# Reading a minibinder interface on dephospho-CoA kinase

The starting design is a 63-residue minibinder that lays its first helix across dephospho-CoA kinase from Candidatus Jorgensenbacteria. All structures here are computed, and all outcomes are judged from those modelled interfaces rather than measured.

Target: MSASKIVIGLVGEVSSGKGTSAAYLKERYGAGTVRFSNMLRDVLRRLYLPDIRKNLQILSASLRREFGEDIMAKVIAEDARRASSALVAADGVQRPDDIAYLMASGTFFLVALDVEARTRYERIKARGENLDDAIKTWEEFIAQGNEEPEQKIRELMAGANFHVNNNGSIAELHKQLDEIMRTLGVTPLAH

Starting design: MERRNYTAKILRLIYEQVAFMARLFGLKSEEELRELFRRSLRAAGFSEEEVRRLFERFKREER

In silico complex, binder last:
């Protein structure tokens, strides 16, 4: 396989718009999309277990314990490499190993989605990605944001090649993504 | 292997990402940074000579 593929890693705190950004890159630029949790969800489906946060966490921890701490990073990088598209959006970058494997698989750029905590809290309350998120208080949300997983995400964001402000409209998000694609020499799909 | 036709701006972004990753993994020597950069550009089809020249250019411009 050619190393000519461009891989865009999306990093951001909870409810920062990573999925929305990946969907736009798919629709506007023909990006293949790979999501960090897709393999876990596939396994849960084959096990006839509910696709909920608890089960994803249990499965992820078990796989890392038995097959190596970097197993998930290897999976997402291989999914990106095997994707047929010249552009791939990798949704869910959370660890340095995720980046290390993606960088070894081709041309990789990291995009951080910057969103204020209040905006992210209001989006979670309105959309309810998980049951626990729908009932979470502001104080609980802030406390969770200070836990180790979120601290690591912020460290990765600090080193991103591009920063997108997603406190505003979806049109403002799309405009910034278009500017990034222009910088990388990626043209949109013809209508 | 075919080389991508990257602009200097894109090549600098690759250098910056590699430098960030080196700091994140605690790699402190220039030799370690050079090797990570080499691997990234060799995967993109750049020659050893091109990699060396680009690394020295970007390292110098970092100052």
């Amino acid at each position: 396989m050619s190393a000519s593929k461009i891989v865009i890693g999306l990093v951001g705190e909870v409810s920062s718009g990573k999925g929305t950004s990946a969907a736009y890159l798919k629709e506007r630029y023909g990006a293949g999309t790979v999501r960090f949790s897709n393999m876990l969800r596939d396994v849960l489906r084959r096990l006839y277990l509910p696709d909920i946060r608890k089960n994803l966490q249990i499965l992820s921890a078990s796989l890392r314990r038995e097959f190596g701490e970097d197993i998930m990073a290897k999976v997402i990088a291989e999914d990106a490499r095997r994707a047929s598209s010249a552009l791939v959006a990798a949704d869910g970058v959370q660890r340095p190993d995720d980046i290390a494997y993606l960088m070894a698989s081709g041309t990789f750029f990291l995009v951080a989605l910057d969103v204020e905590a209040r905006t992210r809290y209001e989006r979670i309350k309105a959309r309810g990605e998980n049951l626990d998120d729908a009932i979470k208080t502001w104080e609980e949300f802030i406390a969770q944001g200070n836990e180790e997983p979120e601290q690591k995400i912020r460290e990765l964001m600090a080193g991103a090649n591009f920063h997108v402000n997603n406190n505003g409209s979806i049109a403002e998000l799309h405009k910034q993504l278009d500017e990034i694609m222009r910088t990388l020499g990626v043209t949109p799909l013809a209508h | 292997m075919e080389r991508r036709n990257y602009t200097a701006k894109i090549l600098r972004l690759i250098y910056e990402q590699v430098a960030f990753m080196a700091r994140l993994f605690g790699l402190k020597s220039e030799e370690e940074l050079r090797e990570l950069f080499r691997r990234s550009l060799r995967a993109a089809g750049f020659s050893e000579e091109e990699v060396r020249r680009l690394f020295e250019r970007f390292k110098r411009e970092e100052r």

The binder's Ile10, Leu13 and Ile14 gather around the target's Phe109, while its Met21, Leu24 and Phe25 meet the target helix running from Pro96 to Met103. In the binder's opening loop, Arg4 reaches the target's Ser4 and Ile6. Each mutant is made from the running best, initially this design, and compared with it.

## Leucine 13 to glutamate

Leu13, in the binder's first helix, packs against the target's Phe109 and Phe162 and makes a backbone hydrogen bond to Asn161. Is glutamate likely to make the binder stickier?

Prediction: No, likely less sticky. The model finds no reliable placement for this mutant, probably because a charge is costly beside two aromatic rings. Leucine stays.

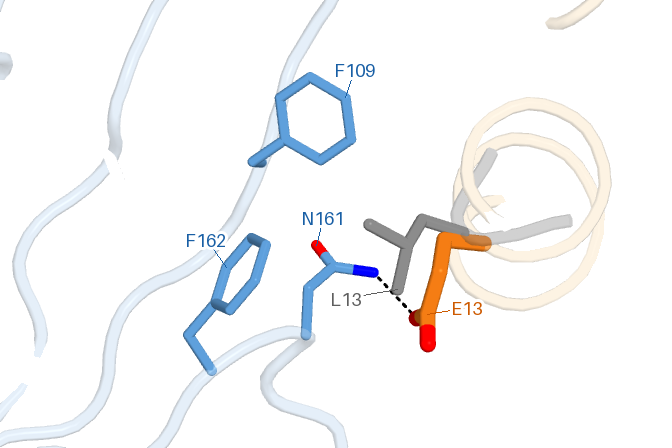
Leucine 13 to glutamate beside the target's Phe109, Asn161 and Phe162, with the old side chain gray, the new one orange and target residues blue. Only one of the repeated predictions is pictured each time, with dashes for its possible hydrogen bonds; a bond that most other predictions lack is treated as absent in the text.

## Leucine 13 to methionine

Is predicted binding enhanced when the same leucine, against the same two target rings, becomes methionine?

Prediction: Yes, enhanced. Met13 keeps the target's Asn161 and Phe162 as partners, though not Phe109, and neighbouring contacts shift. A flexible nonpolar chain may settle more comfortably here. This mutant becomes the running best.

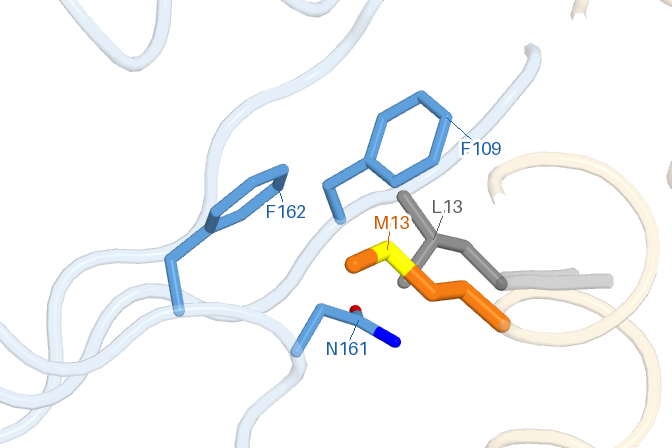
Leucine 13 to methionine near the target's Phe109, Asn161 and Phe162.

## Arginine 34 to glutamate

Arg34, in the binder's second helix, has no lasting contact with the target. Would the model prefer this mutant over the running best?

Prediction: No; neither is expected to bind better. Glu34 also stays clear of the target, which probably explains why reversing the charge matters little. Arginine stays.

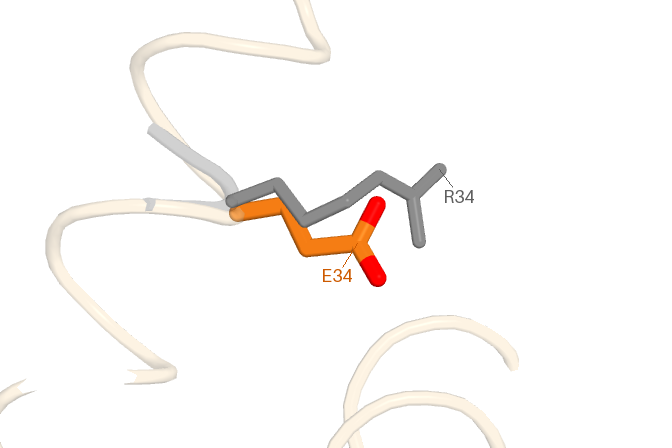
Arginine 34 to glutamate, with no target residue close enough to draw.

## Serine 40 to glutamine

Ser40, also in the binder's second helix, only grazes the target's Met103 and Thr107. What happens to predicted binding with glutamine?

Prediction: It likely goes up. Gln40 rests on the target's Met103 and hydrogen-bonds to the Phe108 backbone, while a backbone hydrogen bond links it to Thr107. The longer side chain seems to span a gap that serine cannot. The substitution is kept.

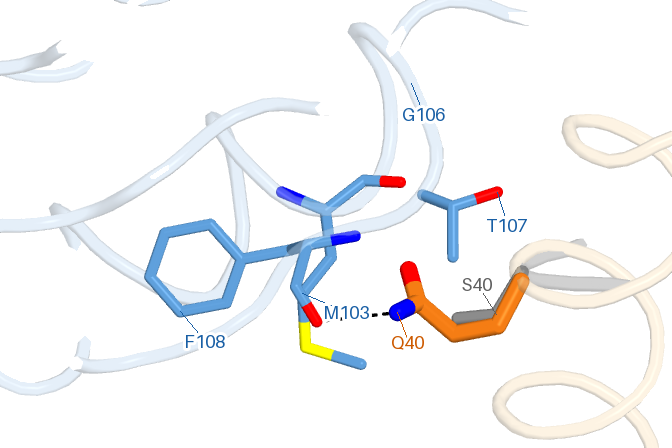
Serine 40 to glutamine with the target's Met103, Gly106, Thr107 and Phe108.

## Valine 18 to tryptophan

Val18, in the binder's first helix, just brushes the target's Met103. Is the tryptophan mutant expected to bind more tightly or more loosely than the running best?

Prediction: Much more loosely. Trp18 does pack on the target's Met103, but the binder's Gln40 loses its own packing there. The bulky ring may disturb how the binder's helices sit together. Valine stays.

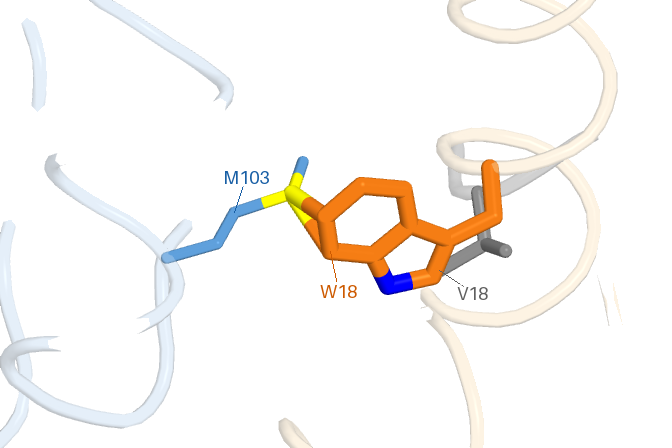
Valine 18 to tryptophan next to the target's Met103.

## Glutamate 2 to lysine and tyrosine 6 to phenylalanine

Both positions lie in the binder's opening loop, where Glu2 has no regular partner and Tyr6 now leans on the target's Phe109. Are these substitutions likely to make the binder stickier?

Prediction: Yes, likely stickier. Lys2 skims the target's Ser4, and Phe6 packs against Ile6, Thr107 and Phe109. Shedding the hydroxyl may suit this largely nonpolar patch, but neither substitution is tested alone, so the credit cannot be assigned. Both are carried forward.

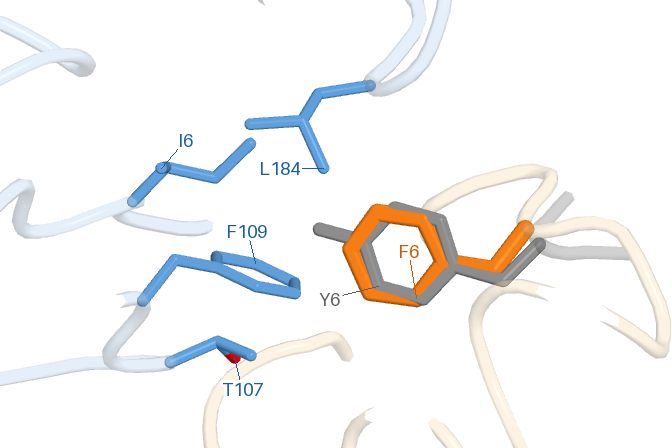
Tyrosine 6 to phenylalanine among the target's Ile6, Thr107, Phe109 and Leu184.

## Glutamine 17 to glycine

Gln17, in the binder's first helix, packs against the target's Phe108 and Asn161, hydrogen-bonding to Asn161 and to the Phe108 backbone. Is predicted binding enhanced by glycine?

Prediction: Yes, enhanced. Gly17 keeps only a faint touch on the target's Asn161, so the contacts do not explain the gain. Removing the side chain might relieve crowding. Glycine joins the running best.

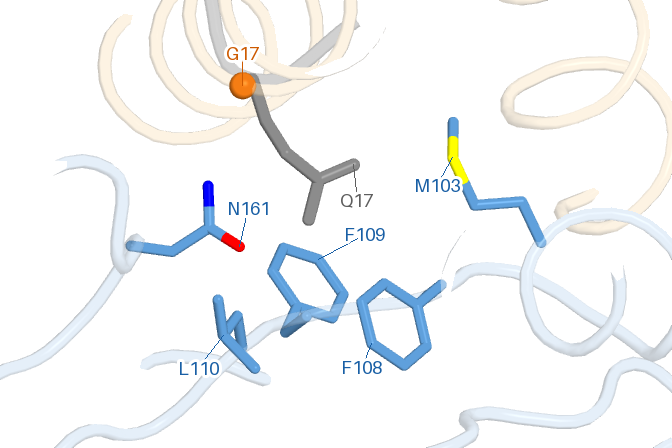
Glutamine 17 to glycine with the target's Met103, Phe108, Phe109, Leu110 and Asn161.

## Valine 18 to serine

The binder's Val18 still makes only glancing contact with the target's Met103. Would the model prefer serine here?

Prediction: No, the running best is expected to bind far better. The mutant has no dependable docked position. Since tryptophan also fares badly, this site may need a nonpolar side chain of about valine's size. Valine stays.

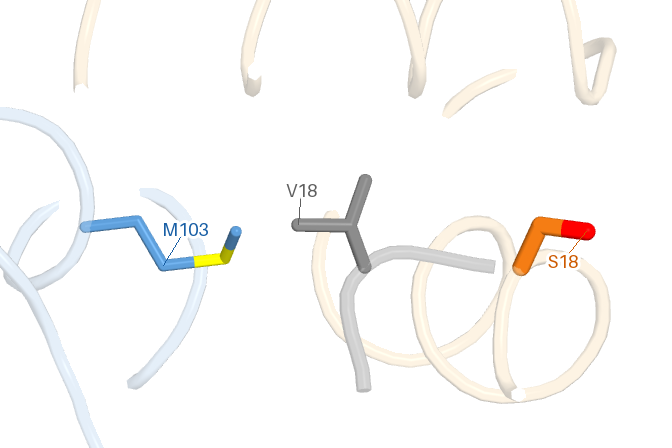
Valine 18 to serine, overlaid on the earlier design's pose, beside the target's Met103.

## Methionine 21 to alanine

Met21, in the binder's first helix, lies against the target's Ile99 and Met103. What happens to predicted binding with alanine?

Prediction: It likely stays put. Ala21 retains only the target's Met103, while the binder's Phe20 picks up Leu156 on the target, perhaps offsetting the loss. Methionine stays.

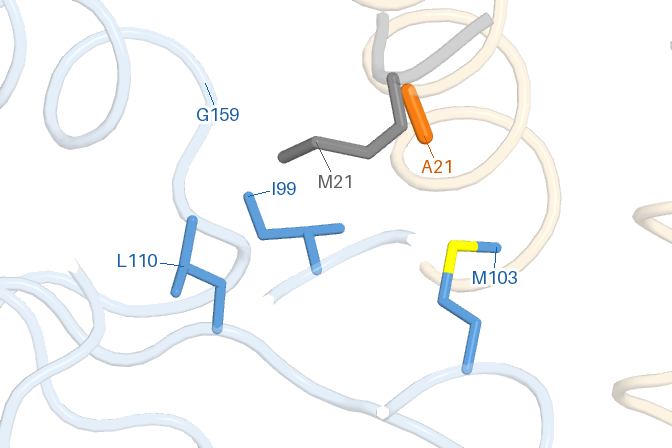
Methionine 21 to alanine near the target's Ile99, Met103, Leu110 and Gly159.

## Valine 18 to glutamate

With glutamate replacing the binder's Val18, at the fringe of the target's Met103, is modelled binding tighter or looser?

Prediction: Far looser. No trustworthy pose emerges. Valine's slight target contact cannot explain such sensitivity to bulky, polar and charged replacements alike, so it may instead support the binder's own fold. It stays.

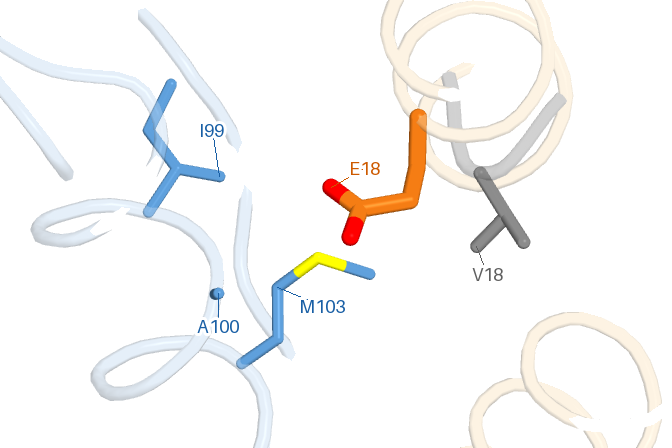
Valine 18 to glutamate, overlaid on the earlier design's pose, near the target's Ile99, Ala100 and Met103.

## Alanine 44 to histidine

Ala44, in the binder's second helix, makes a backbone hydrogen bond to the target's Thr107. Is histidine likely to make the binder stickier?

Prediction: No, likely much less sticky. His44 packs on the target's Ser4 and Thr107 and hydrogen-bonds to the latter. However, the binder's Phe6 and Met13 lose packing on the target's Phe109 and Asn161, respectively. The ring may push the binder out of its seat. Alanine stays.

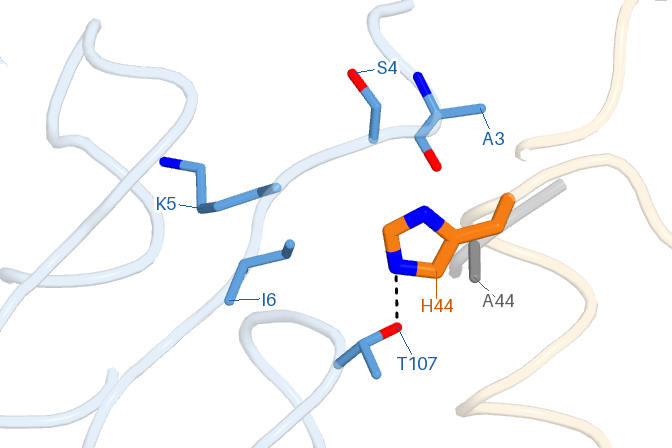
Alanine 44 to histidine with the target's Ala3, Ser4, Lys5, Ile6 and Thr107.

## Phenylalanine 25 to lysine

Phe25, late in the binder's first helix, covers the target's Pro96, Ile99, Ala100 and Met103. Is predicted binding enhanced by lysine?

Prediction: Yes, enhanced. Lys25 trades that packing for a salt bridge with the target's Asp97, and the binder's Phe20 gains contact with the target's Leu156. Either the charge pair or the removal of the rigid ring could be helping. Lysine is carried forward.

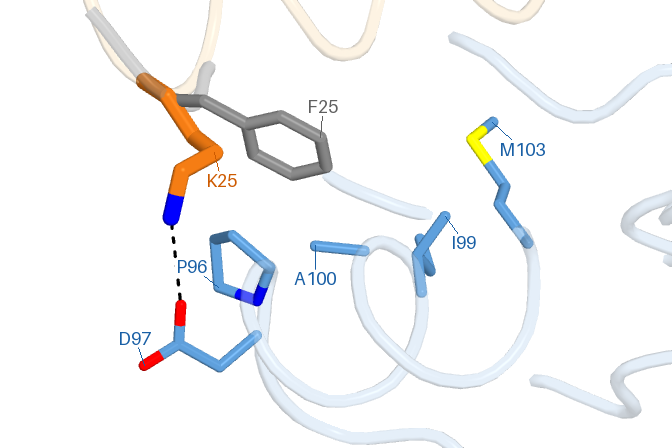
Phenylalanine 25 to lysine beside the target's Pro96, Asp97, Ile99, Ala100 and Met103.

## Lysine 25 to methionine

The binder's Lys25 pairs with the target's Asp97. Would the model prefer methionine here?

Prediction: No; neither is expected to bind better. Met25 gives up the salt bridge and rests on the target's Ala100. The charge therefore looks dispensable, and what both residues share, a slender, flexible chain, may be their advantage over phenylalanine. Lysine stays.

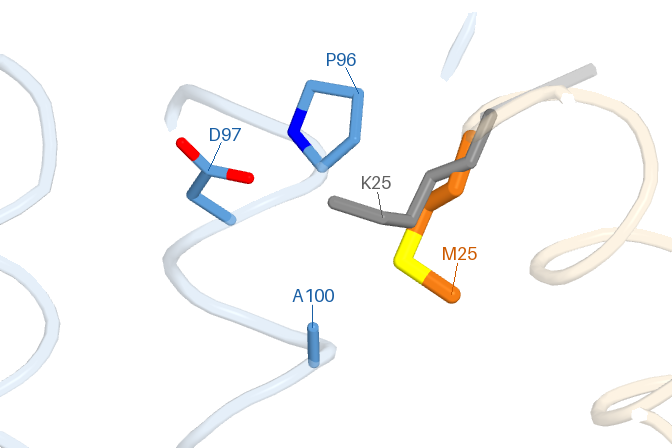
Lysine 25 to methionine near the target's Pro96, Asp97 and Ala100.

## Methionine 21 to alanine, revisited

The binder's Met21 now touches the target's Pro96, Ile99, Ala100 and Met103. What happens to predicted binding with alanine in this setting?

Prediction: It likely stays put. Ala21 again keeps only the target's Met103, and the binder's Lys25 takes over Pro96 and Ala100, which may compensate. Methionine stays.

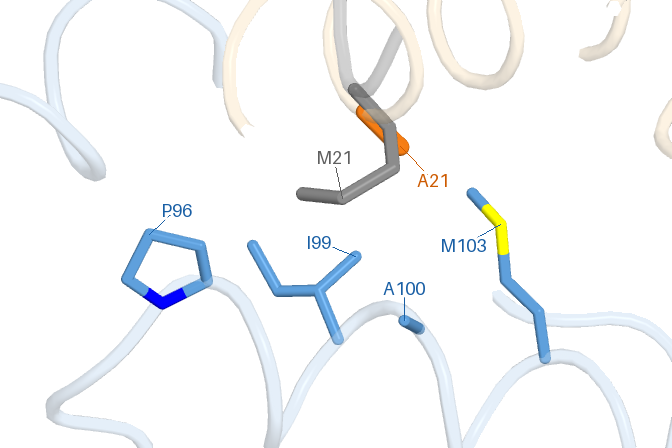
Methionine 21 to alanine with the target's Pro96, Ile99, Ala100 and Met103.

## Threonine 7 to serine

Thr7, in the binder's opening loop, has no persistent target contact. Is the serine mutant expected to bind more tightly or more loosely?

Prediction: Neither; it should bind about as well. Ser7 also stays off the target, so the missing methyl group probably matters little. Threonine stays.

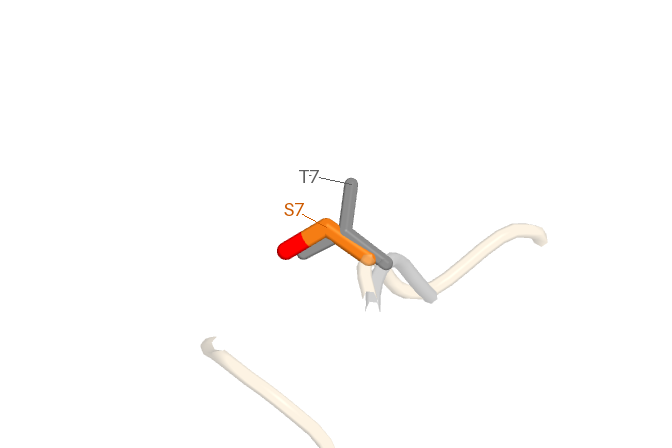
Threonine 7 to serine, with no target residue near enough to show.

## The overall best design

The best design carries Lys2, Phe6, Met13, Gly17, Lys25 and Gln40. Its interface is modelled with confidence, and it is predicted to bind far better than the starting design.

Final design: MKRRNFTAKILRMIYEGVAFMARLKGLKSEEELRELFRRQLRAAGFSEEEVRRLFERFKREER

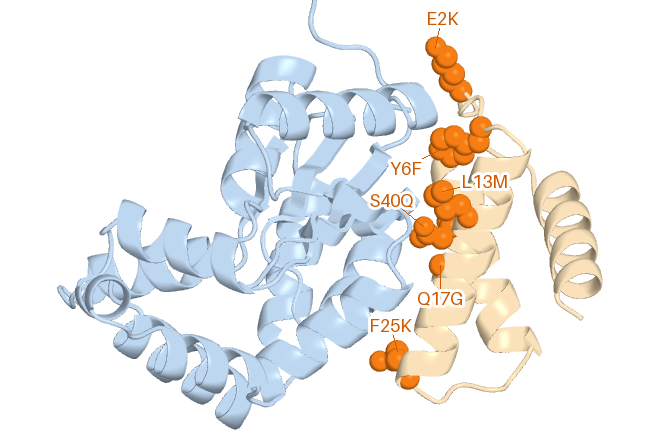
The whole final complex, with the target pale blue, the binder pale orange and side chains that differ from the start as orange spheres.

## What this target wants from a binder

The predictions favor nonpolar cover for the target's Phe109 and its surroundings, supplied by the binder's Phe6, Ile10, Met13 and Ile14. At position 13, methionine does better than leucine and glutamate does worse. The binder's Arg4, Phe20 and Leu24 extend the interface, though none is varied here.

The predictions also favor a long polar side chain at binder position 40, where glutamine reaches the target backbone at Met103, Gly106 and Phe108. Glycine is preferred to glutamine at 17, and a flexible chain suits 25, where lysine and methionine do about equally well. Position 21 accepts methionine or alanine, and the substitutions tried at 7 and 34, off the interface, make little difference.

The changes to avoid are a negative charge at 13, a bulky ring at 44, and bulky, polar or charged replacements for Val18. In these models, a residue that scarcely meets the target can be crucial, and extra contacts do not guarantee a better fit.